# A minibinder for an archaeal desulfoferrodoxin ferrous iron-binding domain-containing protein

Target sequence: MKQKQIYRCSVCGKVIEILNSGAPETICCGQPMILMEEQTADWKSEKHVPKITVDGNKVTVDVGISMGTPHPMTDEHYIMWIELICKENCYKRQLLNPGDEPKAIFVVADTDGLSAREYCNLHFLWKA

Starting binder sequence: DYERYGFSFTADGKTALIEVEGDPDADEREYLISPAGSSRSISERATLKSRAEAEEKARKFLAAL

In silico complex, binder last:
């Protein structure tokens, strides 16, 4: 396990983030939790890779809005959170609810070397 | 060296979770294909050579649901 990794239980759907690593596997519902891959290649049918837009020190991260097909934000299918990853060991997270827009706005002092993640309740972890 | 991780695959509006387990240097690894969601009541296990094979198997799995 490594810091920032996202693990999910395939039985109950519990999701955890690793803040500090340990040697043993994490067990949930009688089995090891599954490391979620940071997916980087969009599907044609649905956009998931987050898009980073910078305007001064304002950073907007959106899912699908910039591509003209906003990701769904329904009770059954929504982006649960968006993260901005800034410089080594720095990141920010915005939790989202059904009915929100699939975007988050962050303010940072240094906009070099940005990346972003988003987690979908049905399609899991994605990164740009 | 032993890895266990998962990723999603979609076809025709249906989504599968594909889990892979094994040594990344091995010719074949174990894959578990299940519907994405709250339940794993139906799944398909296979020993496959690549992610591309797993995705094609997931496509067939989803089409049969």
């Amino acid at each position: 396990m490594k810091q920032k990794q996202i693990y999910r239980c395939s039985v109950c759907g519990k999701v955890i983030e690793i803040l500090n690593s340990g040697a043993p596997e994490t067990i949930c519902c009688g089995q090891p939790m599954i490391l979620m891959e940071e997916q980087t290649a969009d599907w044609k049918s649905e956009k998931h890779v987050p898009k980073i837009t910078v305007d001064g020190n304002k950073v907007t991260v959106d899912v699908g809005i910039s591509m003209g097909t906003p990701h769904p934000m329904t009770d059954e299918h929504y982006i649960m959170w968006i993260e901005l990853i800034c410089k080594e060991n720095c990141y920010k997270r915005q939790l989202l609810n059904p009915g929100d827009e699939p975007k988050a706005i962050f303010v940072v002092a240094d906009t070099d070397g940005l990346s972003a993640r988003e987690y979908c309740n049905l399609h899991f972890l994605w990164k740009a | 060296d032993y890895e266990r991780y998962g990723f999603s695959f979609t076809a025709d509006g249906k989504t599968a979770l594909i889990e892979v387990e094994g040594d990344p240097d091995a010719d074949e690894r174990e894959y578990l294909i299940s519907p994405a969601g709250s339940s794993r009541s139906i799944s398909e296990r296979a020993t496959l050579k690549s992610r591309a094979e797993a995705e094609e198997k997931a496509r067939k799995f989803l089409a049969a649901l």

All structures and outcomes below were computed predictions, with no experimental measurement behind them.

## Trial 1: S8M

Following S8M, predicted binding to the target was reduced. In the binder's first strand, Ser8 had hydrogen-bonded to target Gln39 and the backbone of target His123, nestling against the target's Trp43, His123 and Phe124. Methionine, which gave no reliable pose, lacked the hydroxyl and was probably too long for this niche. The starting design remained the running best.

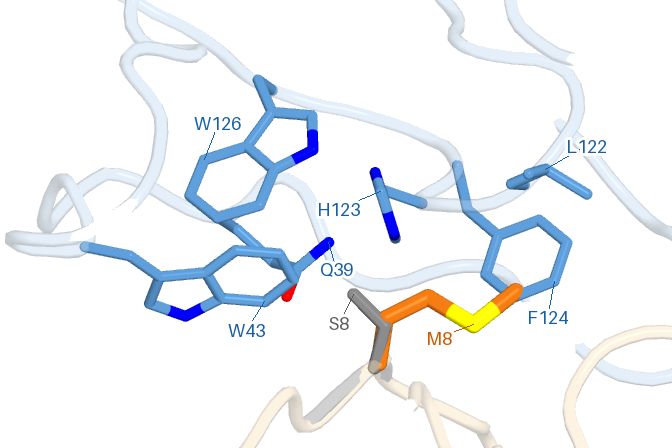
S8M laid onto the earlier pose, with the old side chain gray, the new one orange, and target Gln39, Trp43, His123, Phe124 and their neighbours blue. Only one of the repeated predictions is pictured each time, with dashes for its possible hydrogen bonds; the text counts only contacts that most of the models share.

## Trial 2: Y5P

The verdict on Y5P was greatly reduced predicted binding. Binder Tyr5, in the first strand, had rested on target Leu35, while the adjacent Gly6 made backbone hydrogen bonds with target Leu35 and Glu37. The variant could not be placed with confidence. Proline, with its constrained ring and missing amide hydrogen, probably distorted the strand that made this pairing.

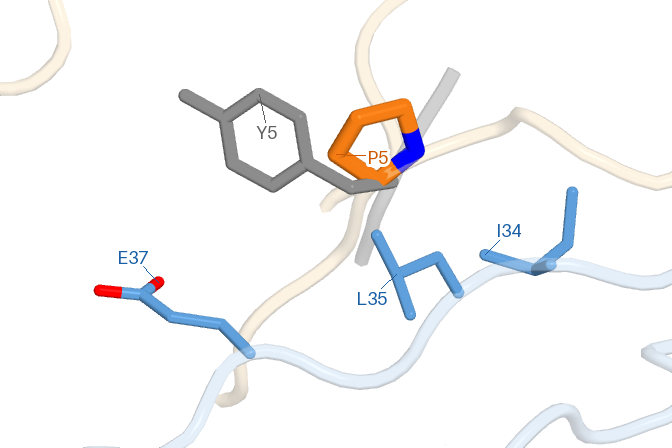
Y5P laid onto the earlier pose, beside target Ile34, Leu35 and Glu37.

## Trial 3: S8N

Incorporating S8N was predicted to reduce affinity sharply, and no dependable complex emerged. Asparagine kept binder position 8 polar, but its amide was apparently no substitute for serine's small hydroxyl near target Gln39 and His123. Together with S8M, this suggested that the site demanded the proper size and hydrogen-bond geometry.

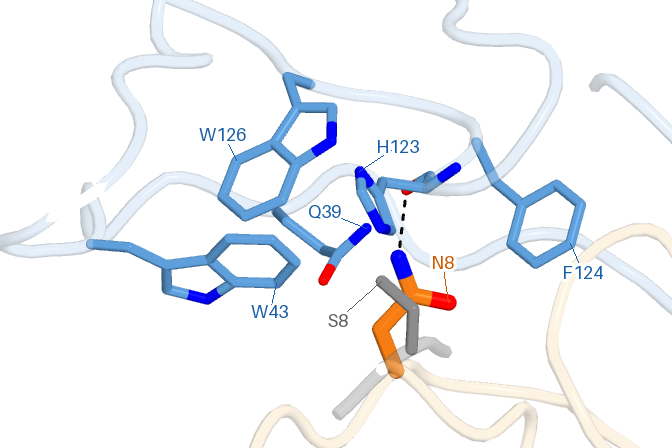
S8N among target Gln39, Trp43, His123, Phe124 and Trp126.

## Trial 4: E19Y

The E19Y variant went down as an impaired binder in the prediction. Glu19, in the binder's second strand, had hydrogen-bonded to target Ser10 and lain against target Ile34. Tyrosine left the binding mode uncertain, perhaps because a rigid ring could not follow the path of glutamate's flexible chain.

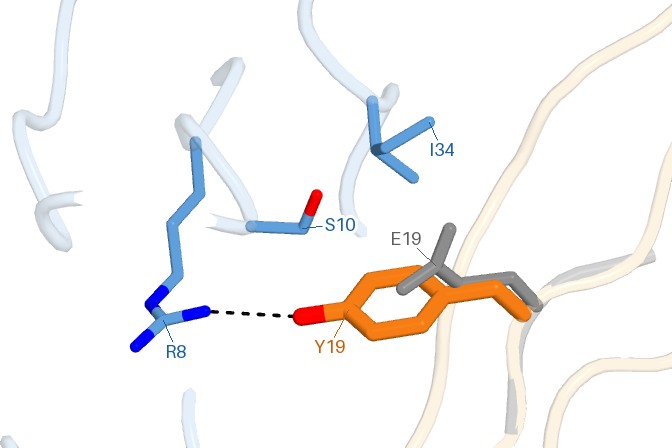
E19Y with target Arg8, Ser10 and Ile34.

## Trial 5: G37N

With G37N, modelled binding came out stronger than for the running best. Gly37, in a binder loop, had only grazed target Arg8. Asparagine hydrogen-bonded to that arginine and to the backbone of target Leu122, against which it also packed. These additions apparently outweighed the loss of the bond between binder Glu19 and target Ser10. The change was carried forward.

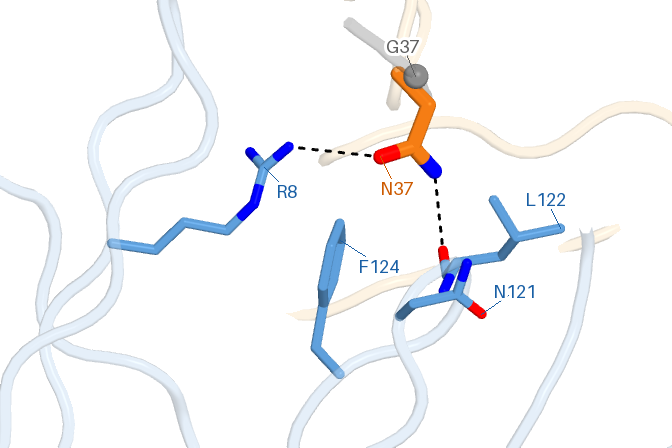
G37N with target Arg8, Asn121, Leu122 and Phe124.

## Trial 6: F9L

Following F9L, computed binding fell steeply. Phe9, in the binder's first strand, had made only glancing contact with target Trp43, yet leucine yielded no trustworthy pose. The contacts did not explain so large a loss; the ring may have supported the binder's own fold.

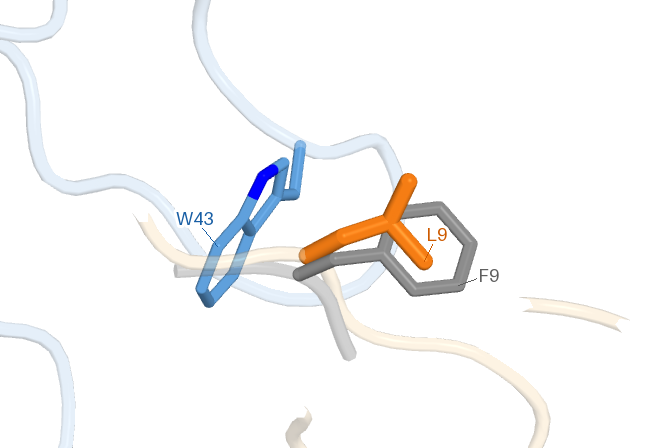
F9L beside target Trp43.

## Trial 7: E19S

For E19S, the predicted verdict was reduced binding. Binder Glu19 had still packed against target Ile34, which the shorter serine scarcely reached. Binder Asn37 also lost both hydrogen bonds, although binder Arg4 gained contact with target Pro32. Since the running best already lacked the bond to target Ser10, glutamate's length seemed to matter in itself.

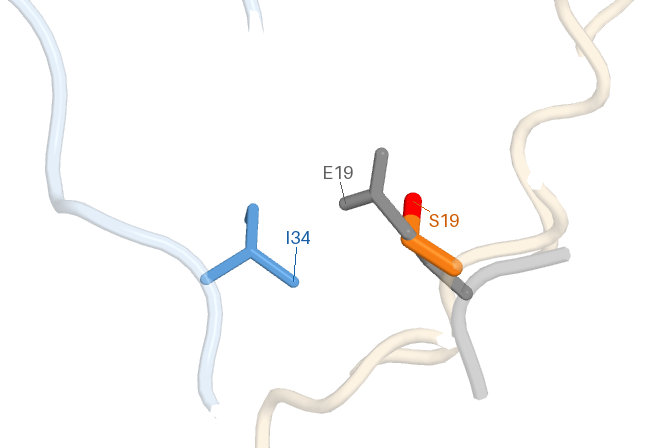
E19S beside target Ile34.

## Trial 8: S39G

Incorporating S39G boosted the expected affinity. Ser39, in the binder's loop, had made no lasting target contact, and glycine merely brushed target Ser10 and Val11. Elsewhere, binder Glu19 regained its bond to target Ser10 and binder Arg4 packed against target Pro32. Binder Asn37 traded its contacts with target Leu122 for a hydrogen bond to the backbone of target Asn121. Glycine's backbone freedom plausibly let the loop settle better, and the change was kept.

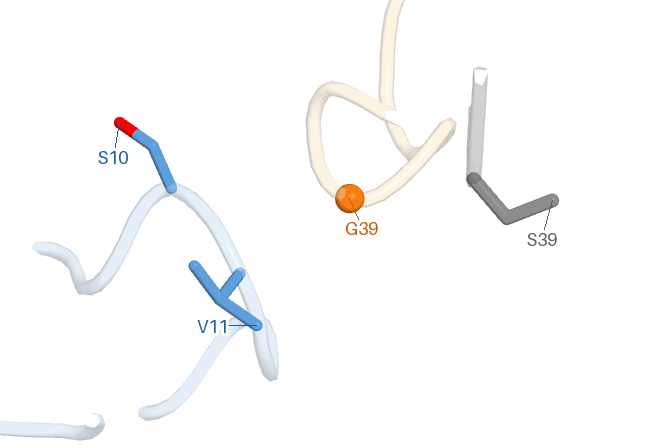
S39G with target Ser10 and Val11.

## Trial 9: R51F

The R51F variant was judged a severely impaired binder by the prediction. Arg51, in the binder's helix, had formed a salt bridge with target Glu37. Phenylalanine gave no convincing complex, most likely because it offered that carboxylate a nonpolar ring in place of a complementary charge.

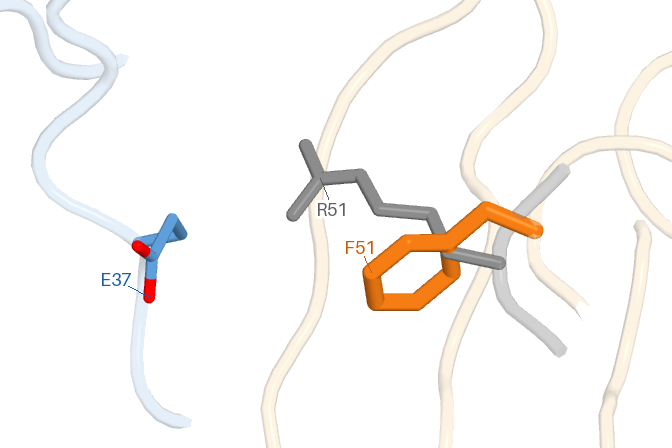
R51F beside target Glu37.

## Trial 10: A36Y

With A36Y, predicted binding came out far weaker than for the running best. Ala36, in the binder's loop, had touched target Phe124. Tyrosine kept that contact, packed against target Leu122 and hydrogen-bonded to the backbone of target Asn121. However, binder Asn37 lost its own bond to that backbone, and binder Glu19 and Arg40 lost their interactions with target Ser10. The large ring appeared to gain its contacts by displacing more useful ones.

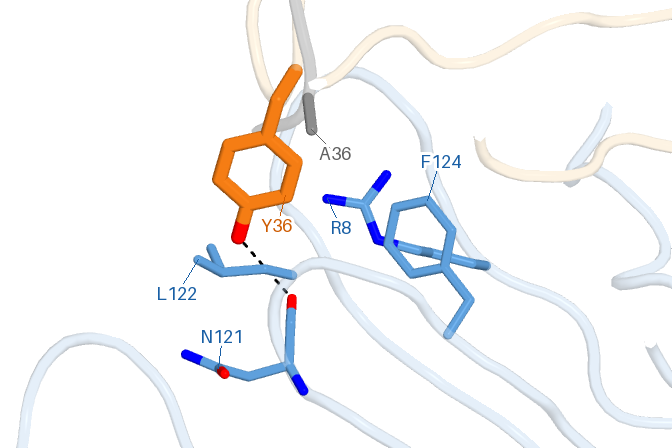
A36Y with target Arg8, Asn121, Leu122 and Phe124.

## Trial 11: Y5V

Following Y5V, modelled binding was enhanced. Valine packed against target Leu35 and Glu37, as tyrosine had in the running best. Binder Arg4 gained a backbone hydrogen bond with target Leu35 and left target Ile34, which binder Leu17 now contacted. Unlike proline, β-branched valine favors an extended backbone, and it may thereby have tightened the strand pairing. Y5V joined G37N and S39G in the running best.

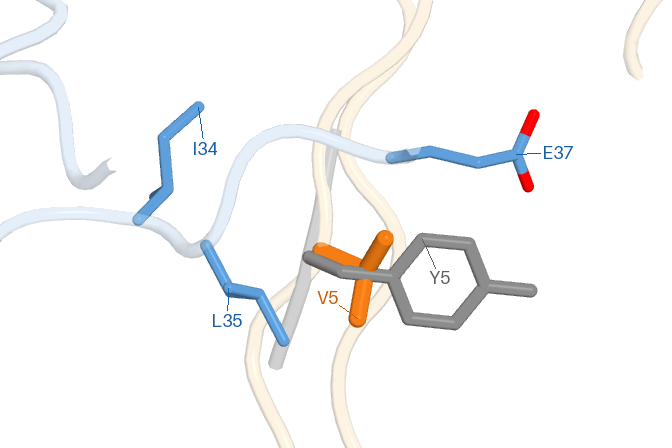
Y5V with target Ile34, Leu35 and Glu37.

## Trial 12: G39H

The computed verdict on G39H was reduced binding. Binder Gly39 had skimmed target Ser10 and Val11, whereas histidine found no stable partner. Binder Asn37 lost its bonds to target Arg8 and Asn121, and Arg4 replaced Leu17 among the binder residues touching target Ile34. A side chain here seemed to unsettle the loop.

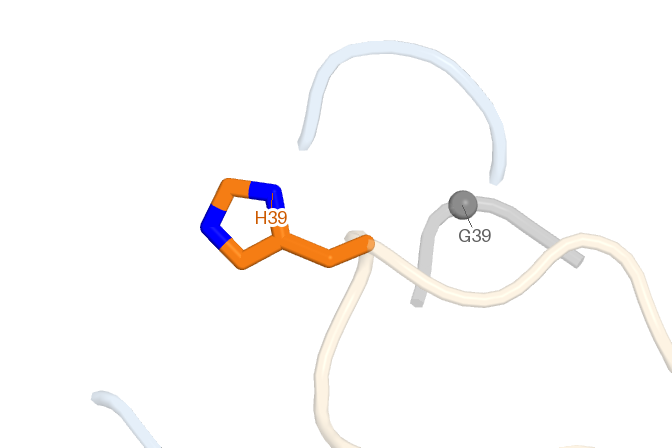
G39H with the old binder laid onto the new pose and no target residue close enough to draw.

## Trial 13: G39R

Incorporating G39R lowered the predicted affinity. Arginine likewise made no persistent target contact. Its binder neighbour Arg40 lost both its packing on target Ser10 and a hydrogen bond to target Gln31, while binder Leu17 again left target Ile34. The losses partly differed from those with histidine, but again suggested a loop better served by glycine.

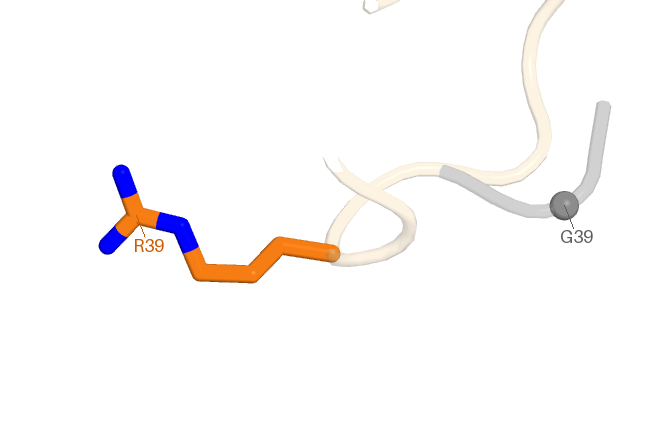
G39R with the old binder laid onto the new pose and no target residue within drawing range.

## Trial 14: T10R

The T10R variant registered as a roughly equivalent binder in the prediction. Thr10, in the binder's first strand, had leaned on target Trp43. Arginine preserved that contact and added a salt bridge with target Glu46. The cost of desolvating the charges and ordering a long side chain may have cancelled the gain. The running best kept threonine.

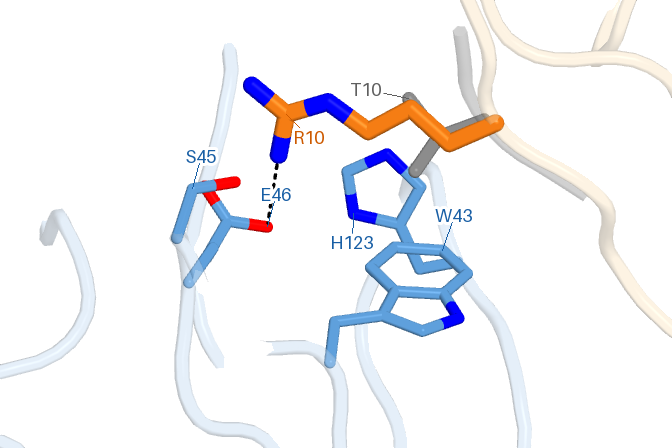
T10R with target Trp43, Ser45, Glu46 and His123.

## Trial 15: E19D

With E19D, computed binding came out much weaker than for the running best. Aspartate retained the charge and the contact with target Ile34 but, one methylene shorter, lost the hydrogen bond to target Ser10. The binder also lost Leu17's packing on target Ile34, Asn37's bond to target Arg8 and Arg40's bond to target Gln31. Charge apparently could not make up for reach.

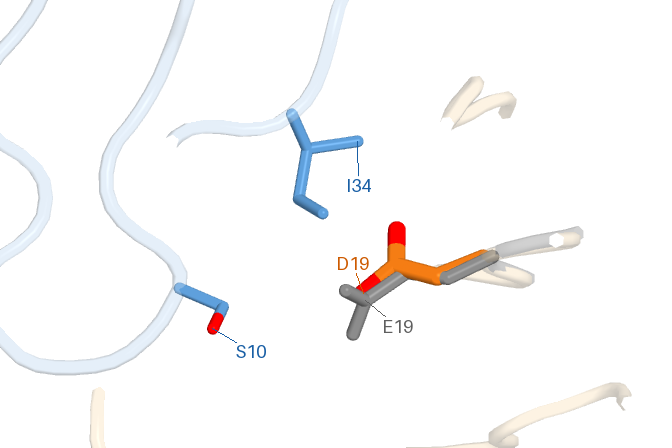
E19D with target Ser10 and Ile34.

## Trial 16: G6W

Following G6W, expected binding was reduced. Binder Gly6 had paired backbone to backbone with target Leu35 and Glu37. Tryptophan instead lay against target Ser10, Val11 and Gln31, with the binder in a different pose. The original arrangement probably had no room for an indole ring.

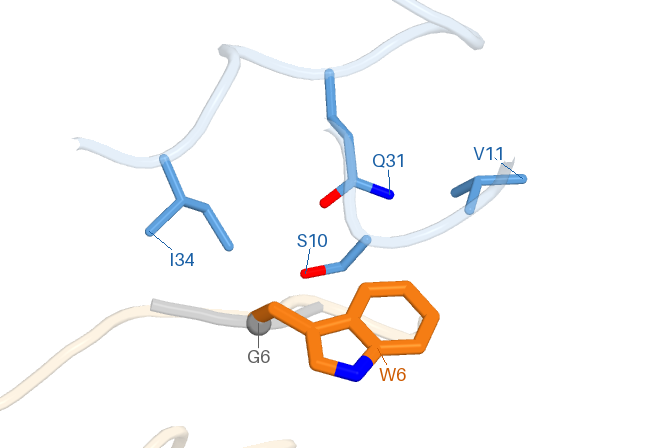
G6W with the old binder laid onto the new pose, beside target Ser10, Val11, Gln31 and Ile34.

## Trial 17: G39S

The verdict on G39S, a return to the starting residue, was reduced predicted binding. Serine gave up glycine's light touch on target Ser10 and Val11. As with histidine, binder Asn37 lost both hydrogen bonds, and target Ile34 met binder Arg4 instead of Leu17. Glycine's advantage thus held with Val5 present in the binder, and it was retained.

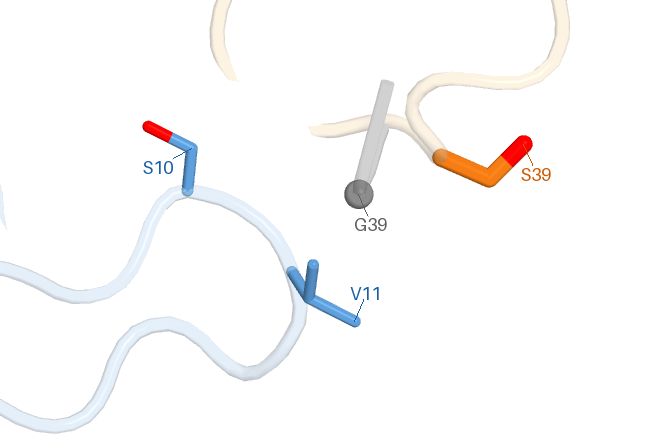
G39S with target Ser10 and Val11.

## The final design: Y5V, G37N and S39G

Sequence of the overall best design: DYERVGFSFTADGKTALIEVEGDPDADEREYLISPANSGRSISERATLKSRAEAEEKARKFLAAL

With these three changes, the binder was predicted to bind far better than the starting design, and its interface was modelled with confidence.

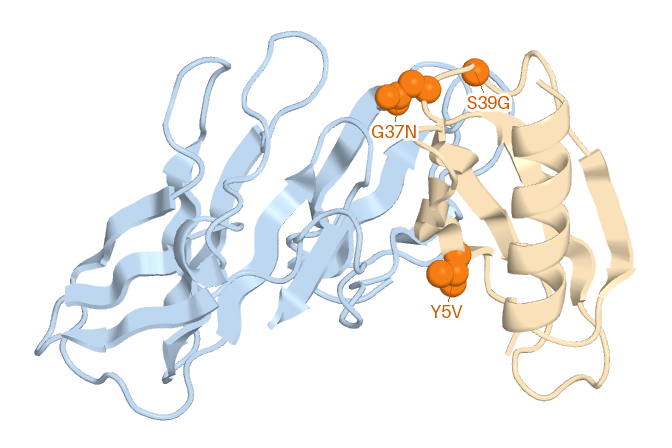
The whole final complex, with the target pale blue, the binder pale orange and the side chains that differ from the start as orange spheres.

## What this target wants from a binder

The predictions favored a binder strand paired with the backbone of target Leu35 and Glu37, carrying strand-forming valine at position 5, glycine at 6 and a small serine at 8 to bond with target Gln39 and His123. They also favored a positive charge at binder position 51, opposite target Glu37, and glutamate's full reach at 19, toward target Ser10 and Ile34. In the binder's loop, they preferred an amide at 37 for target Arg8 and Asn121, with small residues nearby: alanine at 36 and glycine at 39. Binder Arg4, which formed a salt bridge with target Glu25, belonged to the interface along with Phe7, Thr15, Leu17 and Arg40, though none of these was varied.

The predictions disfavored proline in the pairing strand, added bulk at binder positions 6, 8, 36 or 39, shorter or aromatic residues at 19, and a nonpolar ring at 51. Direct contacts were an incomplete guide: binder Phe9 was worth keeping despite hardly meeting the target, while an extra salt bridge from position 10 brought no predicted gain.